# Designing a nanobody against a CRM domain protein

## The target and its site

The target was a CRM domain-containing protein, a member of a family known for binding RNA. The site combined a helical stretch, a neighbouring strand and several loops, and presented both charged and nonpolar side chains. The binder was a nanobody (VHH) of 112 residues.

Target sequence: MIQLSSKERAFLRKLAHNLEPIVRIGKDGIDENVLKSIAEVVKKRELIKVKILQNSSVEIDREMADEIARDTKSVFVDRIGKILIFFKPKTTKDAKITPEFNEFRKSRKNKR

Starting nanobody: EVQLVESGGGLVQAGGSLRLSCVASGIGASIDPMAWYRQPPGNERDWVATILPGTTNYADSVKGRFTVSRDNAKNTLYLQMNSLEPEDTATYYCWDFDRKIWGQGTLVTVSS

Predicted starting complex, target first:
């Protein structure tokens, strides 16, 4: 999976600003069904929010977020309170977020 | 252009049942992924349930009482609400994750 710079994370966080959380994690925590849901939606949608519900047993930390990313073959972008943001580049012609990300990444390389 | 129209709201006594419908119409209309939200009088919208391919998730406050189903031939999402409580009083909205649109809402009033 790709590694993200601070500026790349900020760019993706900006694109995610108006998204509604599509997957929620409740009292039962992260199980195989939750991971499958995240993997399916992030593959199709490229950029998603996952919300940890109040009273969830899940500890919200970087290690948990990175584990979810590994298990769903995606990249952890950022955490904002109870919201986790994940990104998965999409190589098909119908991609909407990945082309903007690639253009952003390319413009940064050209400046160096 | 896709439009979402909710219906089936009304006045019901506590303990009663209602079934809400959300009809997605227009070119390219579909009903997944979608969600139900509700807005109690004087409050912000709260998440109720999300339907994804292969799974459905519910807010803790409605688990066991509310069920989401769909009729793909009619592009209609349903919310079956049983054992209604006065705290379920709200305007109920459906949300289309792909098109980022809300329906107009349908009012549910639960009297004690």
């Amino acid at each position: 999976m790709i590694q993200l710079s601070s500026k790349e994370r900020a760019f993706l966080r900006k694109l995610a600003h108006n998204l509604e959380p599509i997957v929620r994690i409740g009292k039962d925590g992260i199980d195989e069904n939750v991971l499958k849901s995240i993997a399916e939606v992030v593959k199709k949608r490229e950029l998603i929010k996952v919300k940890i519900l109040q009273n969830s047993s899940v500890e919200i930390d970087r290690e948990m977020a990175d584990e979810i990313a590994r298990d769903t073959k995606s990249v952890f972008v950022d955490r904002i309170g109870k919201i986790l943001i994940f990104f998965k580049p999409k190589t098909t012609k119908d991609a909407k977020i990945t082309p903007e990300f690639n253009e952003f990444r390319k413009s940064r390389k050209n400046k160096r | 252009e896709v439009q979402l129209v909710e219906s089936g709201g009304g006045l019901v006594q506590a303990g009663g049942s209602l079934r809400l419908s959300c009809v997605a119409s227009g070119i390219g209309a579909s009903i997944d992924p979608m969600a139900w939200y509700r807005q109690p009088p004087g409050n912000e919208r709260d998440w109720v349930a999300t339907i994804l391919p292969g799974t459905t998730n519910y807010a803790d406050s409605v688990k066991g009482r509310f069920t989401v189903s769909r009729d793909n031939a009619k592009n209609t999402l349903y919310l079956q609400m049983n054992s209604l409580e006065p705290e379920d009083t709200a305007t109920y909205y459906c949300w289309d994750f792909d098109r980022k649109i809300w329906g107009q809402g349908t009012l549910v009033t639960v009297s004690s």

Residues are numbered sequentially along each chain, not by an antibody numbering scheme. All structures and outcomes described here were computed, and none was measured in the laboratory.

In the starting model, the nanobody's Pro33 in CDR1 rested on target Ile22, while Leu52 in CDR2 touched both Ile22 and Val41. From CDR3, Trp95 lay against Glu20, Phe97 covered Glu20, Pro21 and Ile22, and Asp98 paired with Arg45. The framework added a hydrogen bond from Tyr37 to Glu20 and packing between Trp47 and Arg24. Each new design was made from the best one so far, the incumbent, and was compared with it.

## CDR3 against the Glu20 loop and Arg45

The first design had valine in place of the nanobody's Phe97, and it was expected to be a weaker binder. Besides covering the target loop from Glu20 to Ile22, the phenylalanine had made a backbone hydrogen bond to target Arg45. With valine, the complex could not be modelled reliably. Valine is nonpolar but short, and probably could not span the same surface.

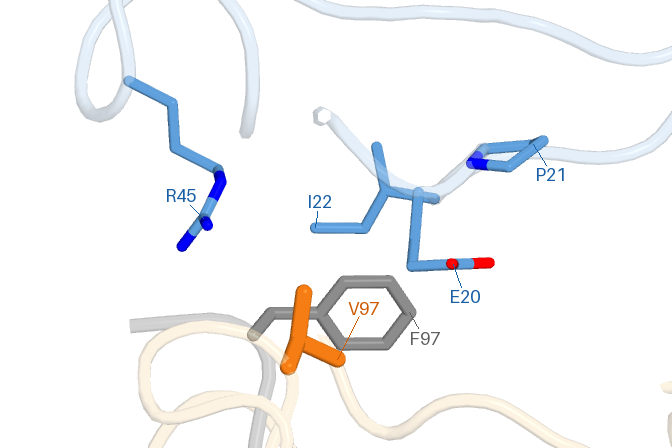
Valine (orange) in place of Phe97 (gray), with target Glu20, Pro21, Ile22 and Arg45 in blue. Here and below, any dashes link polar atoms that lie close in one sampled model; a bond that most other predictions lack is treated as absent in the text.

With lysine in place of Phe97, predicted affinity decreased sharply, and the position of the nanobody was uncertain. Lysine might seem a natural partner for target Glu20, but it exchanged a flat ring for a flexible, charged chain. That was likely a poor cover for the target's nonpolar Pro21 and Ile22.

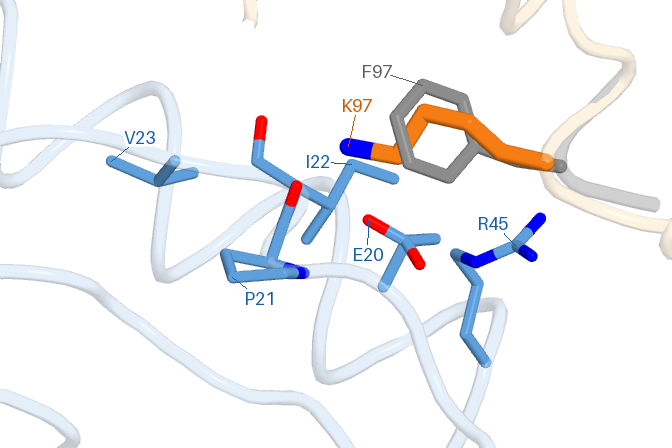
Lysine in place of Phe97, overlaid on the incumbent's pose beside target Glu20, Pro21, Ile22 and Arg45.

Tryptophan in place of the nanobody's Asp98 was predicted to destabilize the complex greatly. The aspartate had formed a salt bridge with target Arg45, and no dependable arrangement emerged without it. An indole ring can stack against arginine, but it cannot balance the positive charge, which may have been what this site required.

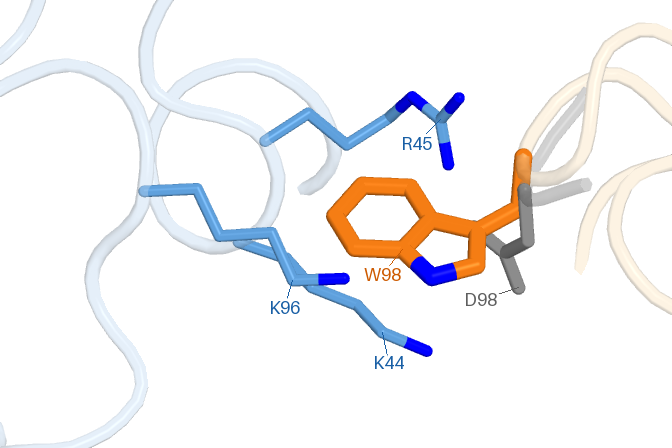
Tryptophan in place of Asp98, overlaid on the incumbent's pose near target Lys44, Arg45 and Lys96.

A design with leucine in place of Asp98 was far inferior by the score, and its docking was also unresolved. Leucine branches much as aspartate does but has no charge. Taken with the tryptophan result, this suggested that the carboxylate itself mattered beside the target's basic Lys44 and Arg45.

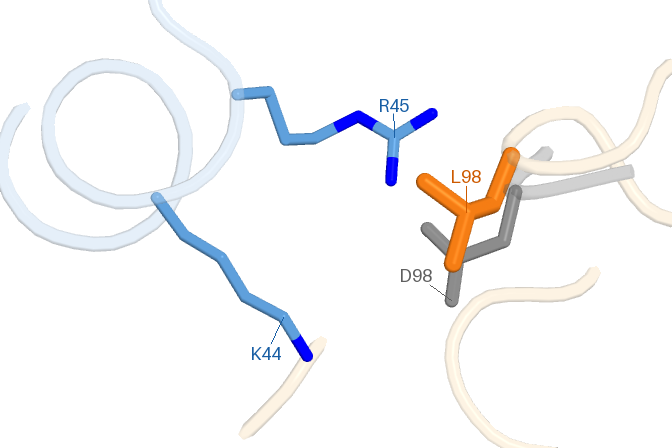
Leucine in place of Asp98, superimposed on the incumbent's pose near target Lys44 and Arg45.

The nanobody with tryptophan in place of Phe97 was predicted to bind much more weakly. No trustworthy model showed whether the larger ring kept the contacts with target Glu20 to Ile22. Aromatic character alone was evidently insufficient, perhaps because the indole did not fit the space that the phenyl ring had occupied.

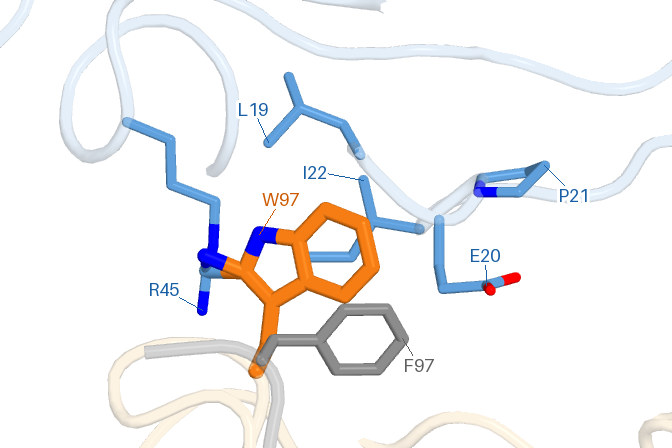
Tryptophan in place of Phe97, with target Leu19, Glu20, Pro21, Ile22 and Arg45.

Isoleucine in place of Phe97 gave what was expected to be a far weaker binder, again without a settled position on the target. Like valine, isoleucine is hydrophobic and branches close to the backbone. Neither offers a flat face to lay across the target loop, so shape seemed to count as well as hydrophobicity.

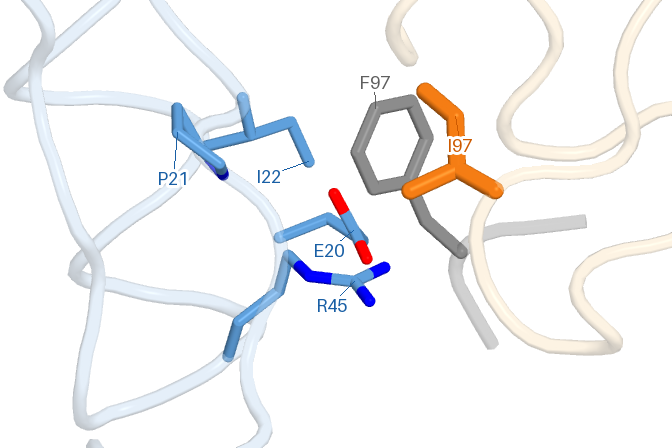
Isoleucine in place of Phe97, with target Glu20, Pro21, Ile22 and Arg45.

Predicted affinity also fell steeply with arginine in place of Phe97, and the binding geometry remained in doubt. The guanidinium group is flat, but it would have brought positive charge near target Arg45 and the nonpolar Ile22. None of these mutations was kept, and the starting design remained the incumbent.

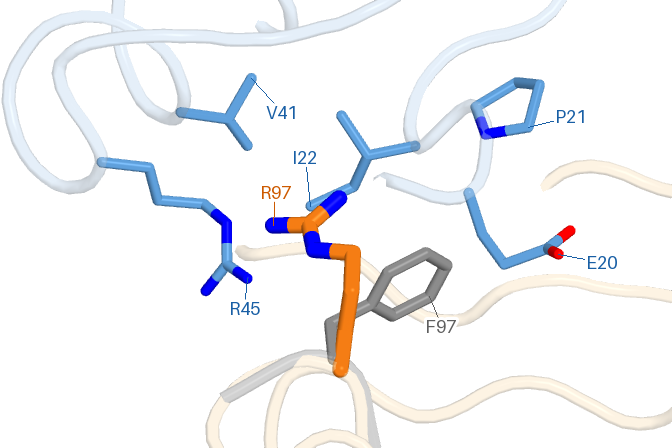
Arginine in place of Phe97, overlaid on the incumbent's pose with target Glu20, Pro21, Ile22, Val41 and Arg45.

## CDR1 and the base of CDR3

Phenylalanine in place of Pro33, in the nanobody's CDR1, was predicted to stabilize the complex. Whereas the proline had touched target Ile22, the phenyl ring reached Val41 and Lys44 on the helix. A valine and the hydrocarbon stem of a lysine together make a suitable bed for an aromatic ring.

The nanobody's CDR2 also engaged the helix more fully: Leu52 met target Ser37, Pro53 met Glu40, and the backbone of Gly54 formed a hydrogen bond to Glu40. The gain may therefore have come from both the ring and the adjustment around it. This design became the incumbent.

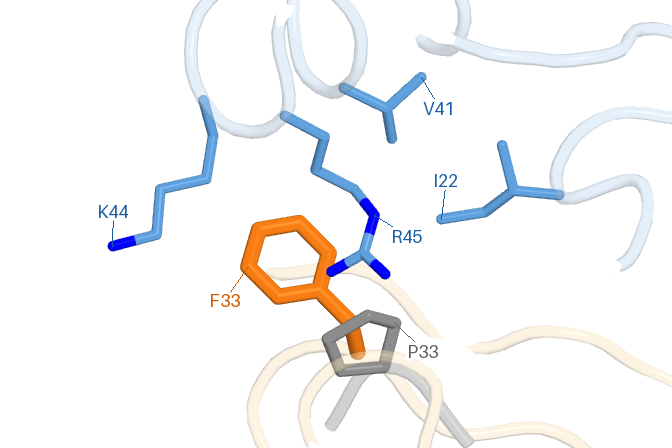
Phenylalanine in place of Pro33, with target Ile22, Val41, Lys44 and Arg45.

With arginine in place of Trp95, at the base of CDR3, the nanobody was predicted to bind much more tightly. The tryptophan had only lain against target Glu20, whereas the arginine formed a salt bridge with it. Giving this acidic residue an oppositely charged partner was the likeliest source of the improvement.

Elsewhere, the nanobody's Asp98 gained a salt bridge to target Lys44, while Tyr37 lost its hydrogen bond to Glu20 and Leu52 left Ile22. Arg95 was carried forward alongside Phe33.

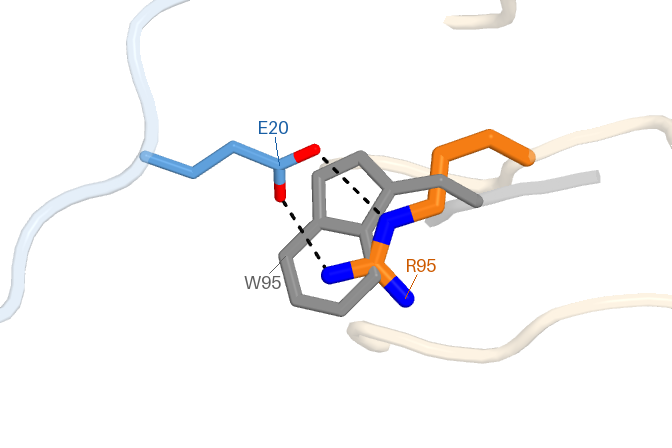
Arginine in place of Trp95, beside target Glu20.

## CDR2 along the helix

Phenylalanine in place of the nanobody's Leu52 made the design far inferior by the score. The leucine had fitted against target Ser37 and Val41. The ring kept Ser37 and reached Ile22, but gave up Val41. A bulkier, more rigid side chain may have kept CDR2 from sitting closely on the helix, and leucine was retained.

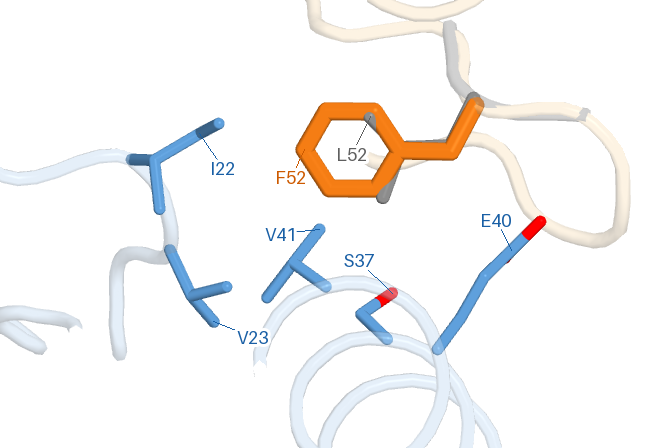
Phenylalanine in place of Leu52, with target Ile22, Val23, Ser37, Glu40 and Val41.

Predicted affinity increased with tyrosine in place of the nanobody's Gly54. The backbone hydrogen bond to target Glu40 persisted, and the new side chain lay against that same glutamate. Nearby, the nanobody's Thr55 gained packing on target Ser37, although Asp98 lost its salt bridge to Lys44.

The benefit could have come from the added contact, or from replacing a flexible glycine with a residue that steadied the loop. The incumbent now carried Phe33, Tyr54 and Arg95.

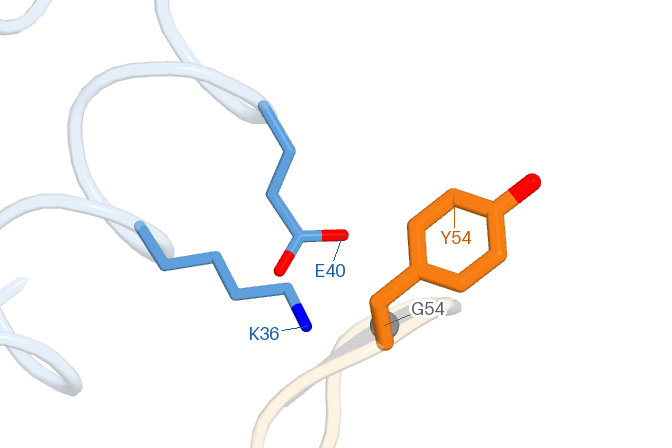
Tyrosine in place of Gly54, with target Lys36 and Glu40.

Asparagine in place of the nanobody's Thr55 was predicted to destabilize the complex severely. The threonine had nestled against target Lys36 and Ser37 while hydrogen bonding to Ser37 and Glu40. The mutant gave no reliable docking model. Asparagine can form hydrogen bonds too, but its polar atoms lie farther out and it lacks the methyl group, so it probably could not reproduce this compact fit.

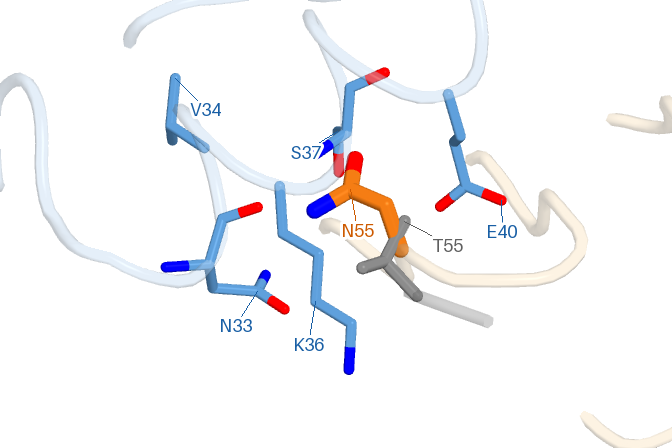
Asparagine in place of Thr55, overlaid on the incumbent's pose with target Asn33, Val34, Lys36, Ser37 and Glu40.

Lysine in place of Tyr54 left predicted affinity essentially unchanged. It kept both the backbone hydrogen bond and the packing against target Glu40, but formed no salt bridge despite the opposite charge. The aromatic ring thus appeared dispensable, though with no gain from the exchange the incumbent stood.

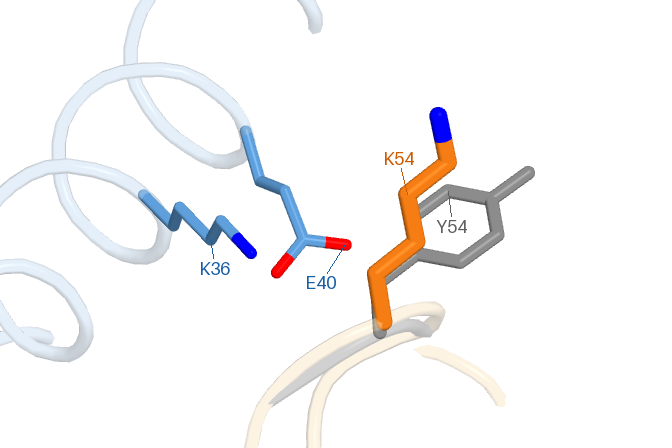
Lysine in place of Tyr54, with target Lys36 and Glu40.

A design with threonine in place of Tyr54 was expected to bind about as well as the incumbent. The backbone bond to target Glu40 survived, and a side-chain hydrogen bond replaced the packing. One kind of contact apparently served as well as the other, and tyrosine stayed.

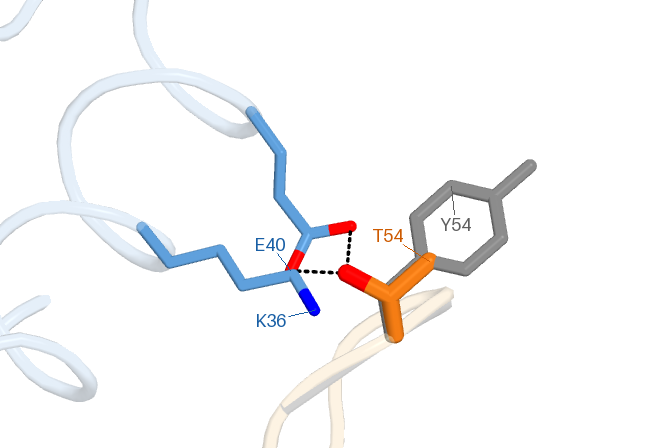
Threonine in place of Tyr54, with target Lys36 and Glu40.

## The charged side chains Lys44, Glu40 and Glu20

Glutamate in place of Asp32, in the nanobody's CDR1, was level with the incumbent by the score. The aspartate had made no consistent contact with the target, whereas the longer glutamate reached Lys44 and formed a salt bridge. The contacts did not explain why this brought no gain, though a pair of flexible, water-exposed charges often contributes little. The mutation was not adopted.

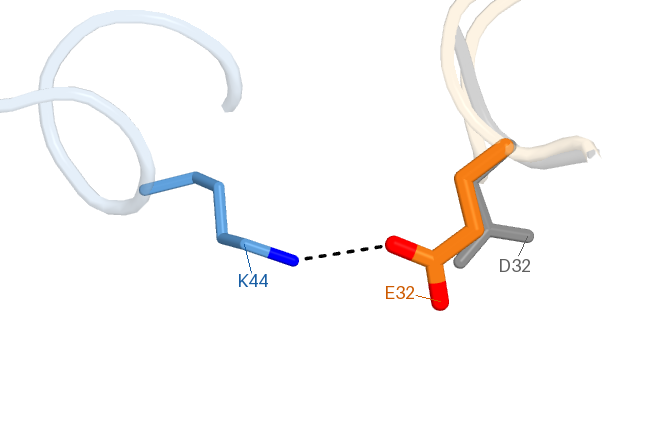
Glutamate in place of Asp32, beside target Lys44.

Asparagine in place of the nanobody's Tyr54 was predicted to leave the stability of the complex much the same, and it was also set aside. It preserved the packing and backbone bond to target Glu40 and added a side-chain hydrogen bond. Tyrosine, lysine, threonine and asparagine thus performed alike, suggesting that the earlier gain came from having a side chain at all, with its identity mattering little.

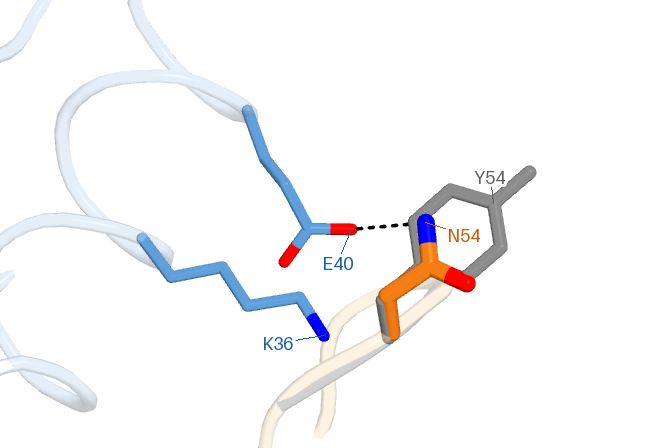
Asparagine in place of Tyr54, with target Lys36 and Glu40.

With tyrosine in place of Arg95, the nanobody was predicted to bind more weakly. The salt bridge to target Glu20 gave way to simple packing. Other contacts appeared, as the nanobody's Phe33 touched target Ile22 and Tyr37 both hydrogen bonded to Glu20 and lay against Arg24, but they did not make up the difference. Both aromatic residues tried at position 95 fell short of arginine, which supported the inference that Glu20 was best met by a positive charge.

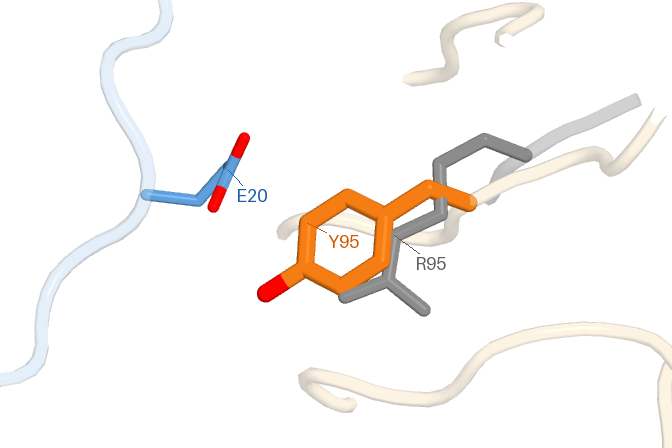
Tyrosine in place of Arg95, beside target Glu20.

## The assembled interface

The best design overall had phenylalanine in place of Pro33, tyrosine in place of Gly54 and arginine in place of Trp95. It was expected to be a much stronger binder than the starting nanobody, and its interface was modelled with confidence.

Final nanobody: EVQLVESGGGLVQAGGSLRLSCVASGIGASIDFMAWYRQPPGNERDWVATILPYTTNYADSVKGRFTVSRDNAKNTLYLQMNSLEPEDTATYYCRDFDRKIWGQGTLVTVSS

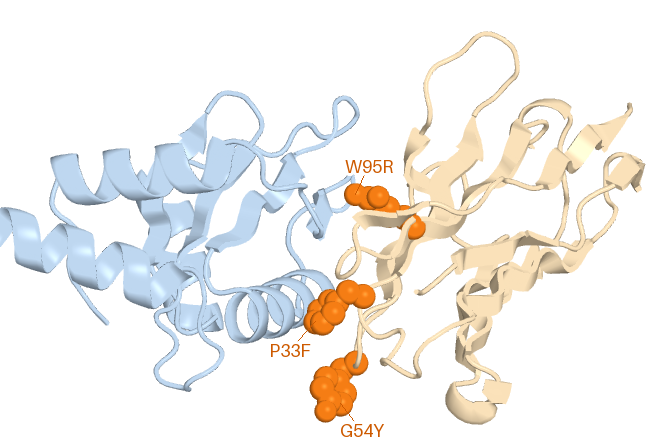
The final complex, with the target in pale blue, the nanobody in pale orange and the side chains that differ from the start as orange spheres.

In this model, CDR2 followed the target helix, with the nanobody's Thr56 and Asn57 extending the hydrogen bonding to target Asn33. The framework also took part: Tyr37 and Trp47 met target Arg24, Trp47 touched Leu53, and Lys63 paired with Asp28. The nanobody's Asp60 hydrogen bonded to target Asn55 and the backbone of Lys27, although it sat close to the like charge of Asp28. These positions were not mutated, so their individual contributions remained unknown.

## What this target wants from a binder

The predictions favored complementary charges in CDR3, with arginine at binder position 95 for target Glu20 and aspartate at 98 for Arg45. Between them, they favored phenylalanine at 97, lying over Glu20 and Ile22. Branched aliphatic, basic and larger aromatic residues at 97 all fared worse, as did aromatic residues at 95 and hydrophobic ones at 98.

Along the target helix, the predictions favored phenylalanine at binder position 33 against Val41 and Lys44, leucine at 52 against Ser37 and Val41, and threonine at 55 hydrogen bonded to Ser37 and Glu40. They argued against phenylalanine at 52 and asparagine at 55. Position 54 kept its backbone bond to Glu40 and accepted varied side chains, with glycine the one choice to avoid among those tried. An extra salt bridge from position 32 to target Lys44 offered no predicted advantage.